The target was a xylose isomerase-like TIM barrel domain-containing protein from Pseudomonadota, possibly a single domain of it. Its site comprised helices, strands and loops, mostly toward the C-terminus.

Target sequence: MDAIRAVGGLDVYRLVHDTFHHHLAGEVELFPELTGLVHISGVEDAQAPLNSIRDGHRVLVGEADILGNAAQIERLLDSGYTGHLSFEPFAESVHALEDIPQAISASMAHLSQAVSQRH

Starting nanobody (VHH): QVQLQESGGGLVQAGGSLRLSCAASGSLSSMAVMGWYRQAPGKQREFVAISLGLLILRAGSVKGRFTISRDNAKNTVYLQMNSLEPEDTAVYYCNVYDRGRHYWGQGTQVTVSA

Predicted structure:
């Protein structure tokens, strides 16, 4: 925040909210009015210690997600965020999917249901 | 039931830009996934980008250069391609996934010259 304000460039510079990094860093504060892009991905290995989770664990968001994607997305949308939600899954299993549209549809169905239940 | 009409392909020099459009006729559900694949000669068809509502996914090779957007009133998906490279040369196919079924366009040729 302070660096953006110090350069006087809020209209030129926007934050990226990354749900993976937000959760793993233990962050709680959101900046929806400054957020220009949201990156989402899931982590479904509930047994992995948080400090051992890496980009290779990043999959699509599903029911077993441990990163709190639905809660983070709901809070951003409730605060007026209207931009894209860009999946950033680095796991090789996601890149090897045979039917990416079906997998994205399933992920979106899960996210829509989880967000609707919070309202 | 769903028919797709692609447009916007052509020949462009490296570094240039093109915008592809794909208009869907017929009834789409609110959960229709629309997007783009491409196939270069001698290669398998590969994923480029898809959109469902606010949700997008792009292939790593096009991230930062290609932008997918959608006009739901027109049932149309767009692919804005910037900083084109010769390796982007391919037939680009529109795809719609809706209610468990895939629909494909006929493809539009994109050729990027050095």
């Amino acid at each position: 925040m302070d660096a953006i304000r110090a350069v006087g460039g809020l209209d030129v510079y926007r934050l990226v909210h990354d749900t993976f990094h937000h959760h793993l860093a233990g962050e709680v504060e959101l900046f929806p009015e400054l957020t220009g892009l949201v990156h989402i991905s899931g982590v479904e290995d509930a047994q992995a210690p948080l400090n051992s989770i890496r980009d290779g664990h990043r999959v699509l968001v599903g029911e077993a997600d441990i990163l709190g994607n639905a809660a983070q997305i709901e809070r951003l949308l409730d605060s007026g965020y209207t931009g894209h939600l860009s999946f950033e899954p680095f796991a090789e299993s996601v890149h090897a999917l045979e039917d990416i549209p079906q997998a994205i549809s399933a992920s979106m169905a899960h996210l829509s249901q989880a967000v609707s239940q919070r309202h | 039931q769903v028919q797709l009409q692609e447009s916007g392909g052509g020949l462009v020099q490296a570094g240039g830009s093109l915008r592809l459009s794909c208009a869907a006729s017929g009834s789409l559900s609110s959960m229709a996934v629309m997007g783009w694949y491409r196939q270069a000669p001698g290669k398998q068809r590969e994923f480029v980008a898809i959109s469902l509502g606010l949700l997008i996914l792009r292939a790593g090779s096009v991230k930062g250069r290609f932008t997918i957007s959608r006009d739901n009133a027109k049932n149309t998906v767009y692919l804005q391609m910037n900083s084109l490279e010769p390796e982007d040369t391919a037939v680009y196919y529109c795809n719609v996934y809706d209610r468990g079924r895939h629909y494909w366009g006929q493809g539009t040729q994109v050729t990027v010259s050095a």

Numbering ran sequentially along each chain, without an antibody scheme. All structures and outcomes were computed, and none was checked by experiment. The starting nanobody, the initial working design, had no reliable pose.

Judged against the working design, L52Y+L54F+I56T+Y97L conferred diminished predicted binding. These replacements in CDR2 and CDR3 left the nanobody without a dependable pose, so no contact explained the result.

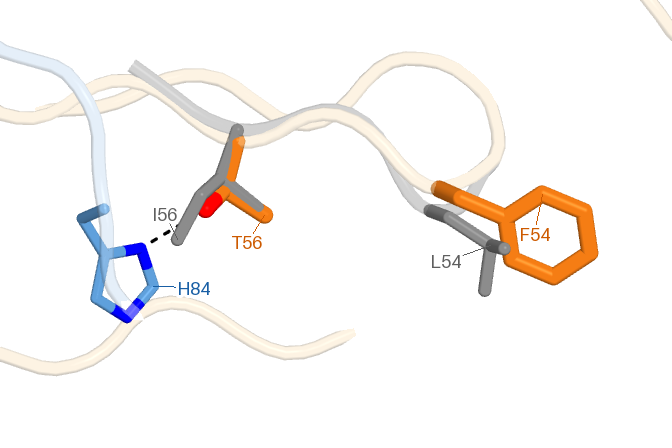
I56T and L54F near target His84, with the old binder laid onto the new pose, old side chains gray, new ones orange and target residues blue. Dashes in these pictures mark polar contacts in a single prediction; the text counts only contacts that most of the models share.

Relative to the working design, I50P+L54R weakened the modelled association. Proline and a charged arginine replaced two aliphatic CDR2 residues, and again no reliable pose emerged to show why.

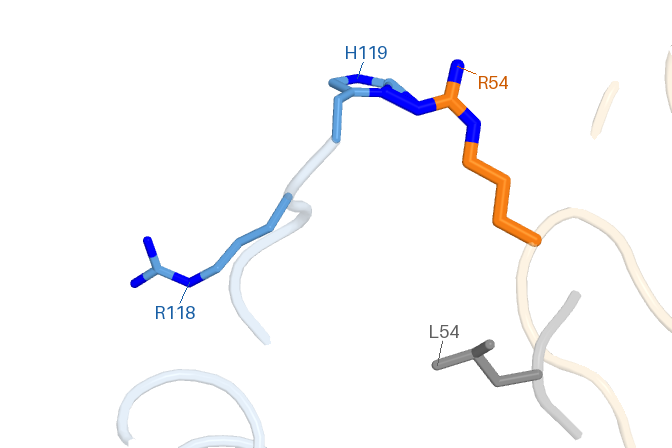
L54R near target Arg118 and His119, with the old binder laid onto the new pose.

For V33Q+L54I, the computed call was far better, and this candidate became the working design. A defined pose appeared. In CDR1, Gln33 packed against target Pro101 and Ile104, hydrogen bonding to Ser105 and the Pro101 backbone. In CDR2, Ile54 lay against target Leu77 and Leu85 and formed a backbone hydrogen bond with Leu85. Beta-branched isoleucine favors an extended chain and may have helped CDR2 pair with the target strand, although neither replacement was tested alone.

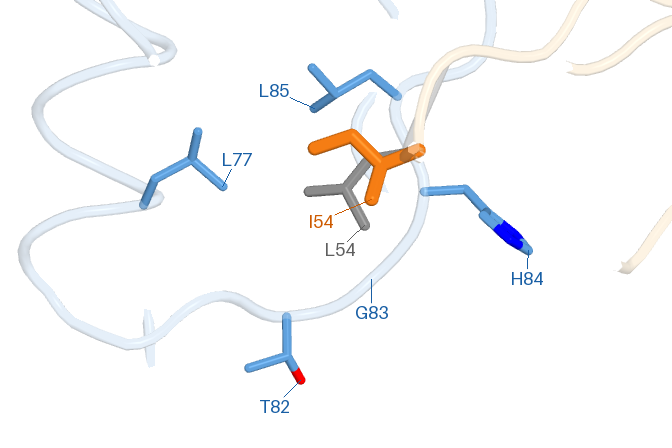
L54I with target Leu77, His84 and Leu85.

The predicted consequence of I54Y+L55M was greatly weakened binding. Binder Ile54 had covered target Leu77 and Leu85, while Leu55 had contacted Leu85, Phe87 and Met108. The pose was no longer reliable, perhaps because a bulky tyrosine and a flexible methionine together fitted this hydrophobic surface poorly.

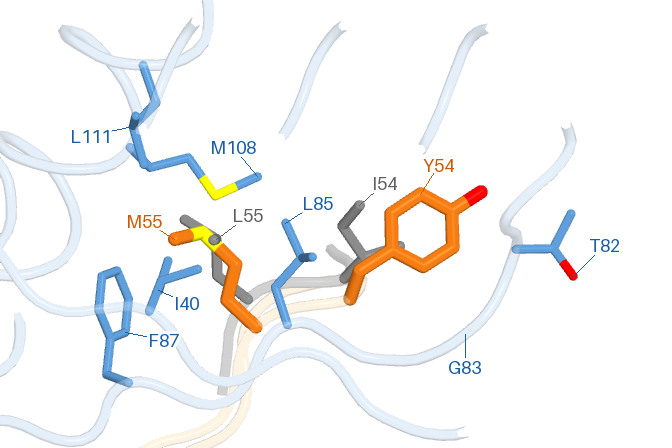
L55M and I54Y with target Leu85, Phe87 and Met108.

Judged against the working design, I54V+I56T conferred sharply diminished predicted binding, with no dependable pose. Binder Ile56 had packed on target His84 and Ser86 while hydrogen bonding, backbone to backbone, with Leu85 and Phe87. Both replacements kept beta-branching but shed nonpolar surface, suggesting that strand preference alone was insufficient.

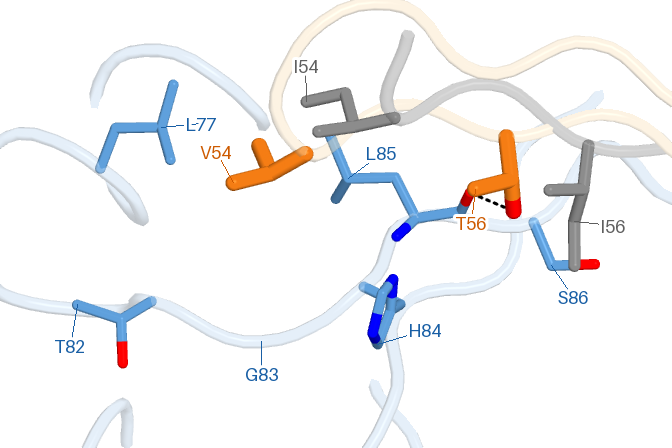
I54V and I56T with target Leu77, His84, Leu85 and Ser86.

Relative to the working design, G53D+I54L greatly weakened the modelled association, and the pose became uncertain. Binder Gly53 had made no lasting contact. Either the added charge or the return to leucine could have unsettled the packing of position 54 on target Leu77 and Leu85.

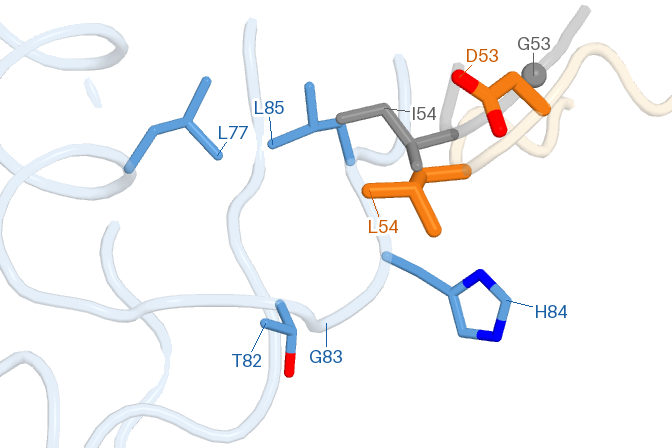
I54L and G53D with target Leu77, His84 and Leu85.

For I50F, the computed call was far worse. Binder Ile50 in CDR2 had rested on target Pro101, which binder Gln33 also touched. No reliable pose remained with phenylalanine, possibly because the ring lacked room in these surroundings.

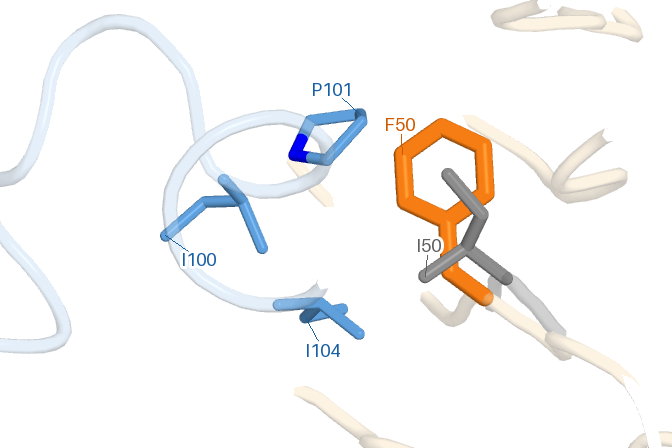
I50F with target Ile100, Pro101 and Ile104.

The predicted consequence of L52I+L55P+L57I+R58D was severely weakened binding, without a settled pose. The three binder leucines had collectively covered target Leu85, Phe87, Pro89, Ile104 and Met108, whereas Arg58 had only grazed Ser86 and Glu88. Proline might have distorted the paired strand, and aspartate might have been repelled by target Glu88, but their effects could not be separated.

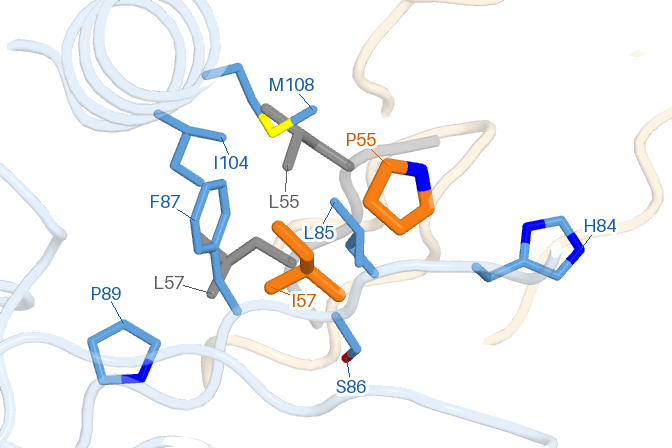
L55P and L57I with target Leu85, Phe87, Pro89 and Ile104.

Judged against the working design, G53L conferred essentially no change in predicted binding and was not kept. Unlike glycine, binder Leu53 reached target Met108, but binder Met31 lost its contact with that residue. One hydrophobic contact seemed to have been traded for another.

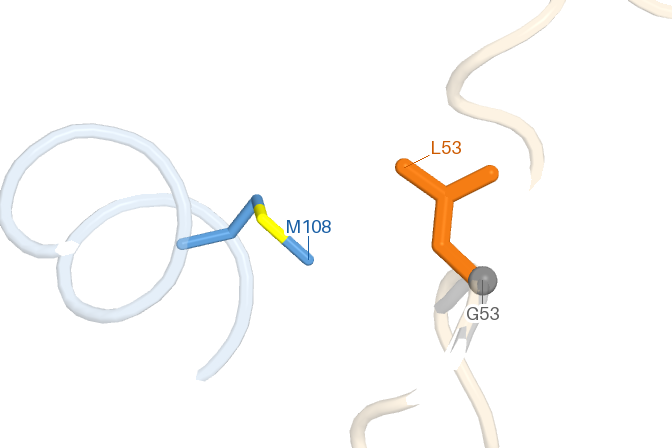
G53L with target Met108.

Relative to the working design, S29T+Q33V+I50F+G53L strengthened the modelled association, and all four replacements were carried forward. Binder Val33 gave up the glutamine's hydrogen bonds but stayed on target Pro101. Phe50 extended its position's reach from Pro101 to target Ile100 and Ile104, Leu53 touched Met108, and Thr29, like serine, made no steady contact. Framework Tyr37 gained packing on target Pro101 and a hydrogen bond to the Ile100 backbone.

Because I50F alone had fared badly, its effect evidently depended on context. The smaller Val33 may have made room for the ring, although this was not isolated. The pose also survived without Gln33, pointing to Ile54 as the more lasting part of the earlier gain.

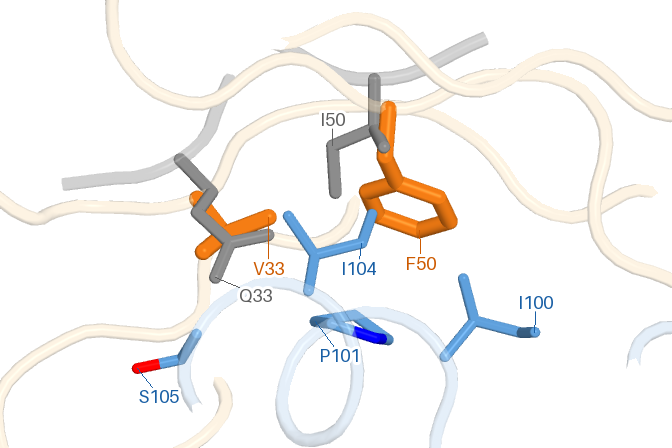
Q33V and I50F with target Ile100, Pro101, Ile104 and Ser105.

For F50W+I54M+L55Y+Y97K, the computed call was far worse, and no reliable pose was found. Binder Phe50, Ile54 and Leu55 had formed much of the hydrophobic interface, and Tyr97 in CDR3 had packed on target Pro101, Gln102 and Ser105. Larger rings, a flexible methionine and a charged lysine probably disturbed several of these fits at once.

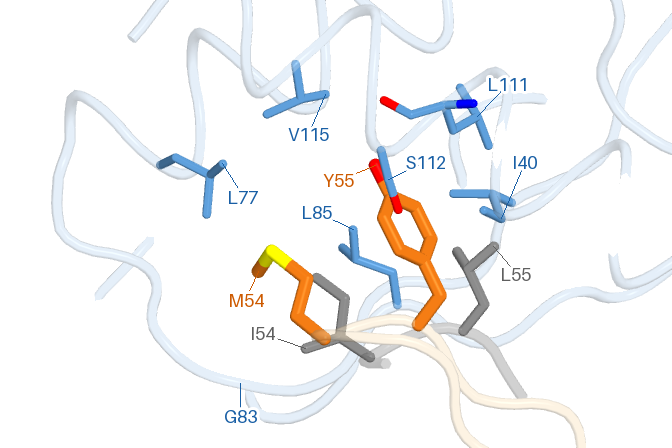
L55Y and I54M with target Leu77, Leu85, Leu111 and Val115.

The predicted consequence of R58F was strengthened binding, and the replacement joined the working design. Binder Arg58 had only brushed target Ser86, and Phe58 made no persistent contact. Binder Ile56 regained packing on Ser86 that it had lost in the previous accepted candidate, while Leu57 lost a contact with target Leu60. These small shifts did not clearly explain the gain.

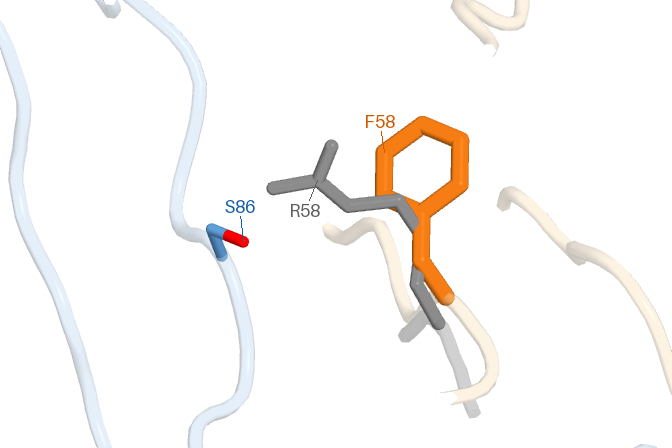
R58F with target Ser86.

Judged against the working design, L52I+L55F conferred diminished predicted binding. Binder Phe55 kept the leucine's partners and added target Ile40 and Leu111. However, Ile52 held only Met108, losing target Ile104, and binder Ile54 lost target His84 and Val115. The ring may have reached further at its neighbors' expense.

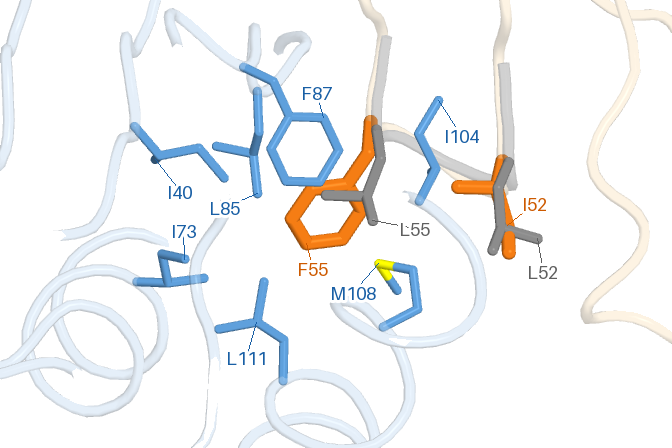
L55F and L52I with target Ile40, Phe87, Ile104, Met108 and Leu111.

Relative to the working design, I56L did not appreciably alter the modelled association, so Ile56 stayed. Leucine preserved both the packing on target His84 and Ser86 and the backbone hydrogen bonds to Leu85 and Phe87. This position apparently did not require beta-branching.

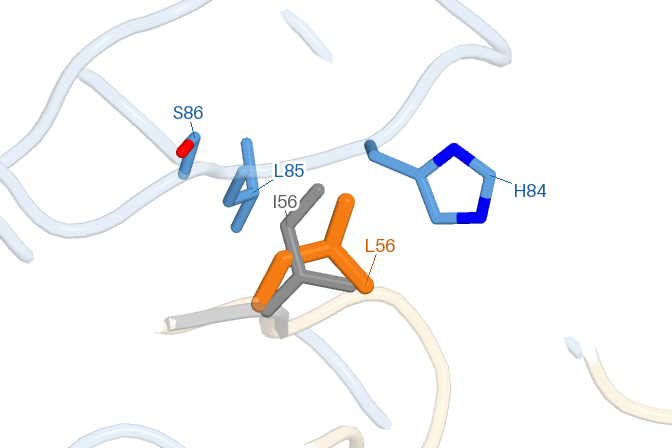
I56L with target His84, Leu85 and Ser86.

For L52W+L55I, the computed call was far worse, with no dependable pose. Both binder leucines had contacted target Met108, with Leu52 also on Ile104 and Leu55 on Leu85 and Phe87. The bulk of tryptophan or the altered branching of isoleucine may have spoiled this shared fit.

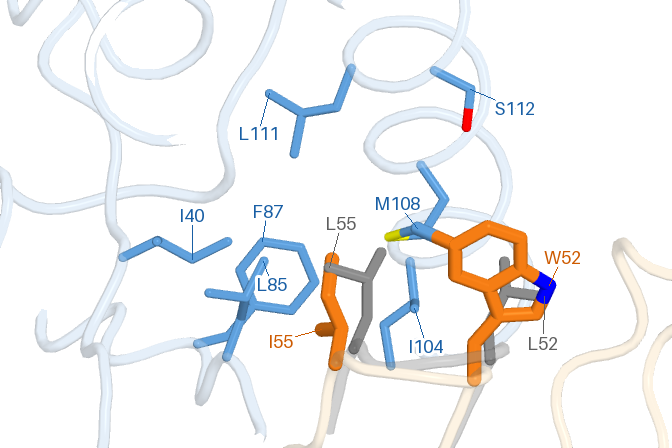
L55I and L52W with target Leu85, Phe87, Ile104 and Met108.

The predicted consequence of M31S+L52E+L55G+I56T was weakened binding. Binder Ser31 lost target Met108, Glu52 kept Met108 but lost Ile104, and Gly55 scarcely reached Leu85 and Phe87. Thr56 retained its backbone hydrogen bonds without the side-chain packing. Binder Ile54 also lost target Leu77, His84 and Val115, although framework Phe47 gained target His95. Strand pairing thus persisted, but seemingly could not make up for the missing hydrophobic cover.

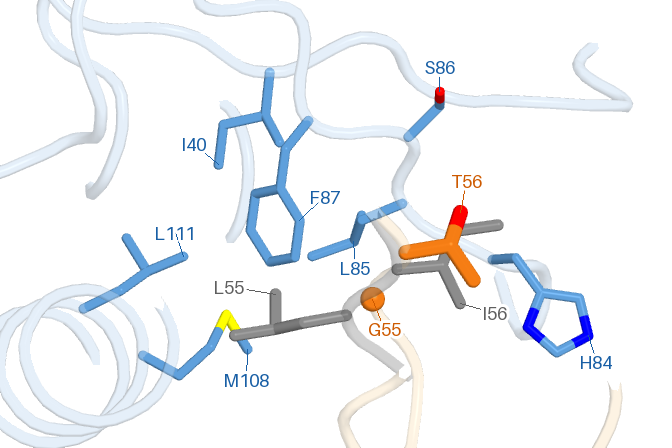
I56T and L55G with target His84, Leu85, Ser86 and Phe87.

Judged against the working design, L55M+L57I conferred greatly diminished predicted binding. Both positions kept their target partners: Leu85, Phe87 and Met108 for Met55, and Phe87, Pro89 and Ile104 for Ile57. Elsewhere, binder Val33 lost target Ile104 and Phe50 lost Ile100. This hinted at a shifted fit but hardly accounted for so large a decline.

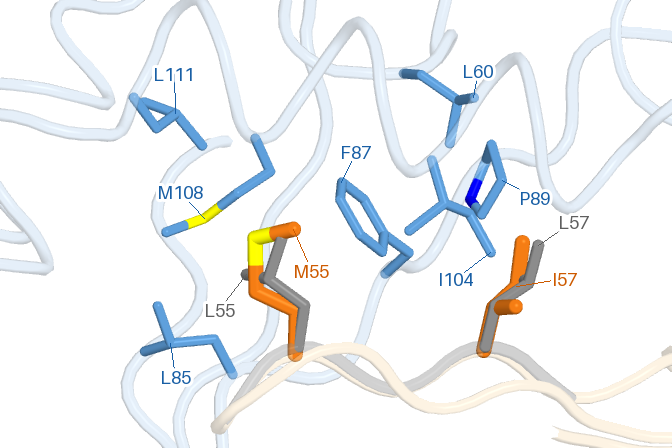
L55M and L57I with target Leu85, Phe87, Pro89, Ile104 and Met108.

The best design overall was the candidate that introduced R58F. It differed from the start by S29T+I50F+G53L+L54I+R58F, position 33 having returned to valine. Its predicted binding was far better than the start's, and the interface was modelled with moderate confidence.

Final nanobody: QVQLQESGGGLVQAGGSLRLSCAASGSLTSMAVMGWYRQAPGKQREFVAFSLLILILFAGSVKGRFTISRDNAKNTVYLQMNSLEPEDTAVYYCNVYDRGRHYWGQGTQVTVSA

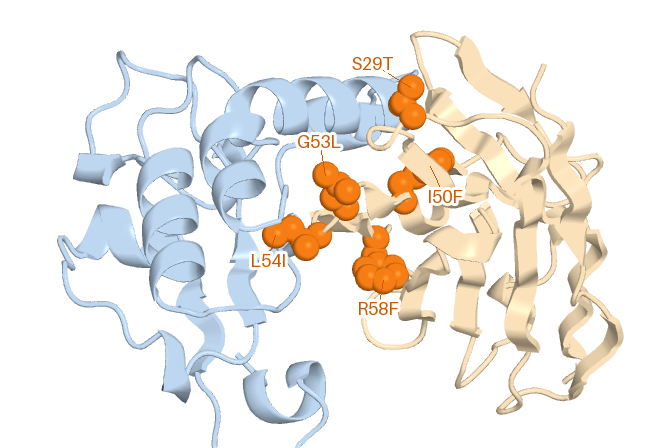
The whole final complex, with the target pale blue, the binder pale orange and side chains differing from the start as orange spheres.

The predictions favored a CDR2 strand paired with the backbone of target Leu85 and Phe87 and lined with aliphatic side chains. Binder Ile54 covered target Leu77, His84, Leu85 and Val115, and either isoleucine or leucine suited position 56. Leucines at binder positions 52, 55 and 57 covered target Phe87, Ile104 and Met108, helped by Met31.

Around target Pro101, the models favored a compact Val33 together with aromatic Phe50, supported by binder Tyr37, Phe47 and Tyr97. Polar contacts added to this packing, including a salt bridge from binder Lys63 to target Glu88 and a hydrogen bond from binder His102 to target Asp99. Phenylalanine was preferred to arginine at binder position 58, for unclear reasons.

The predictions argued against installing Phe50 alone alongside Gln33, and against putting larger rings, charges, proline or glycine in place of the aliphatic residues at binder positions 52, 54 and 55. Every candidate that replaced Ile54 or Leu55 was predicted to bind worse, even with conservative replacements, although each also carried other changes.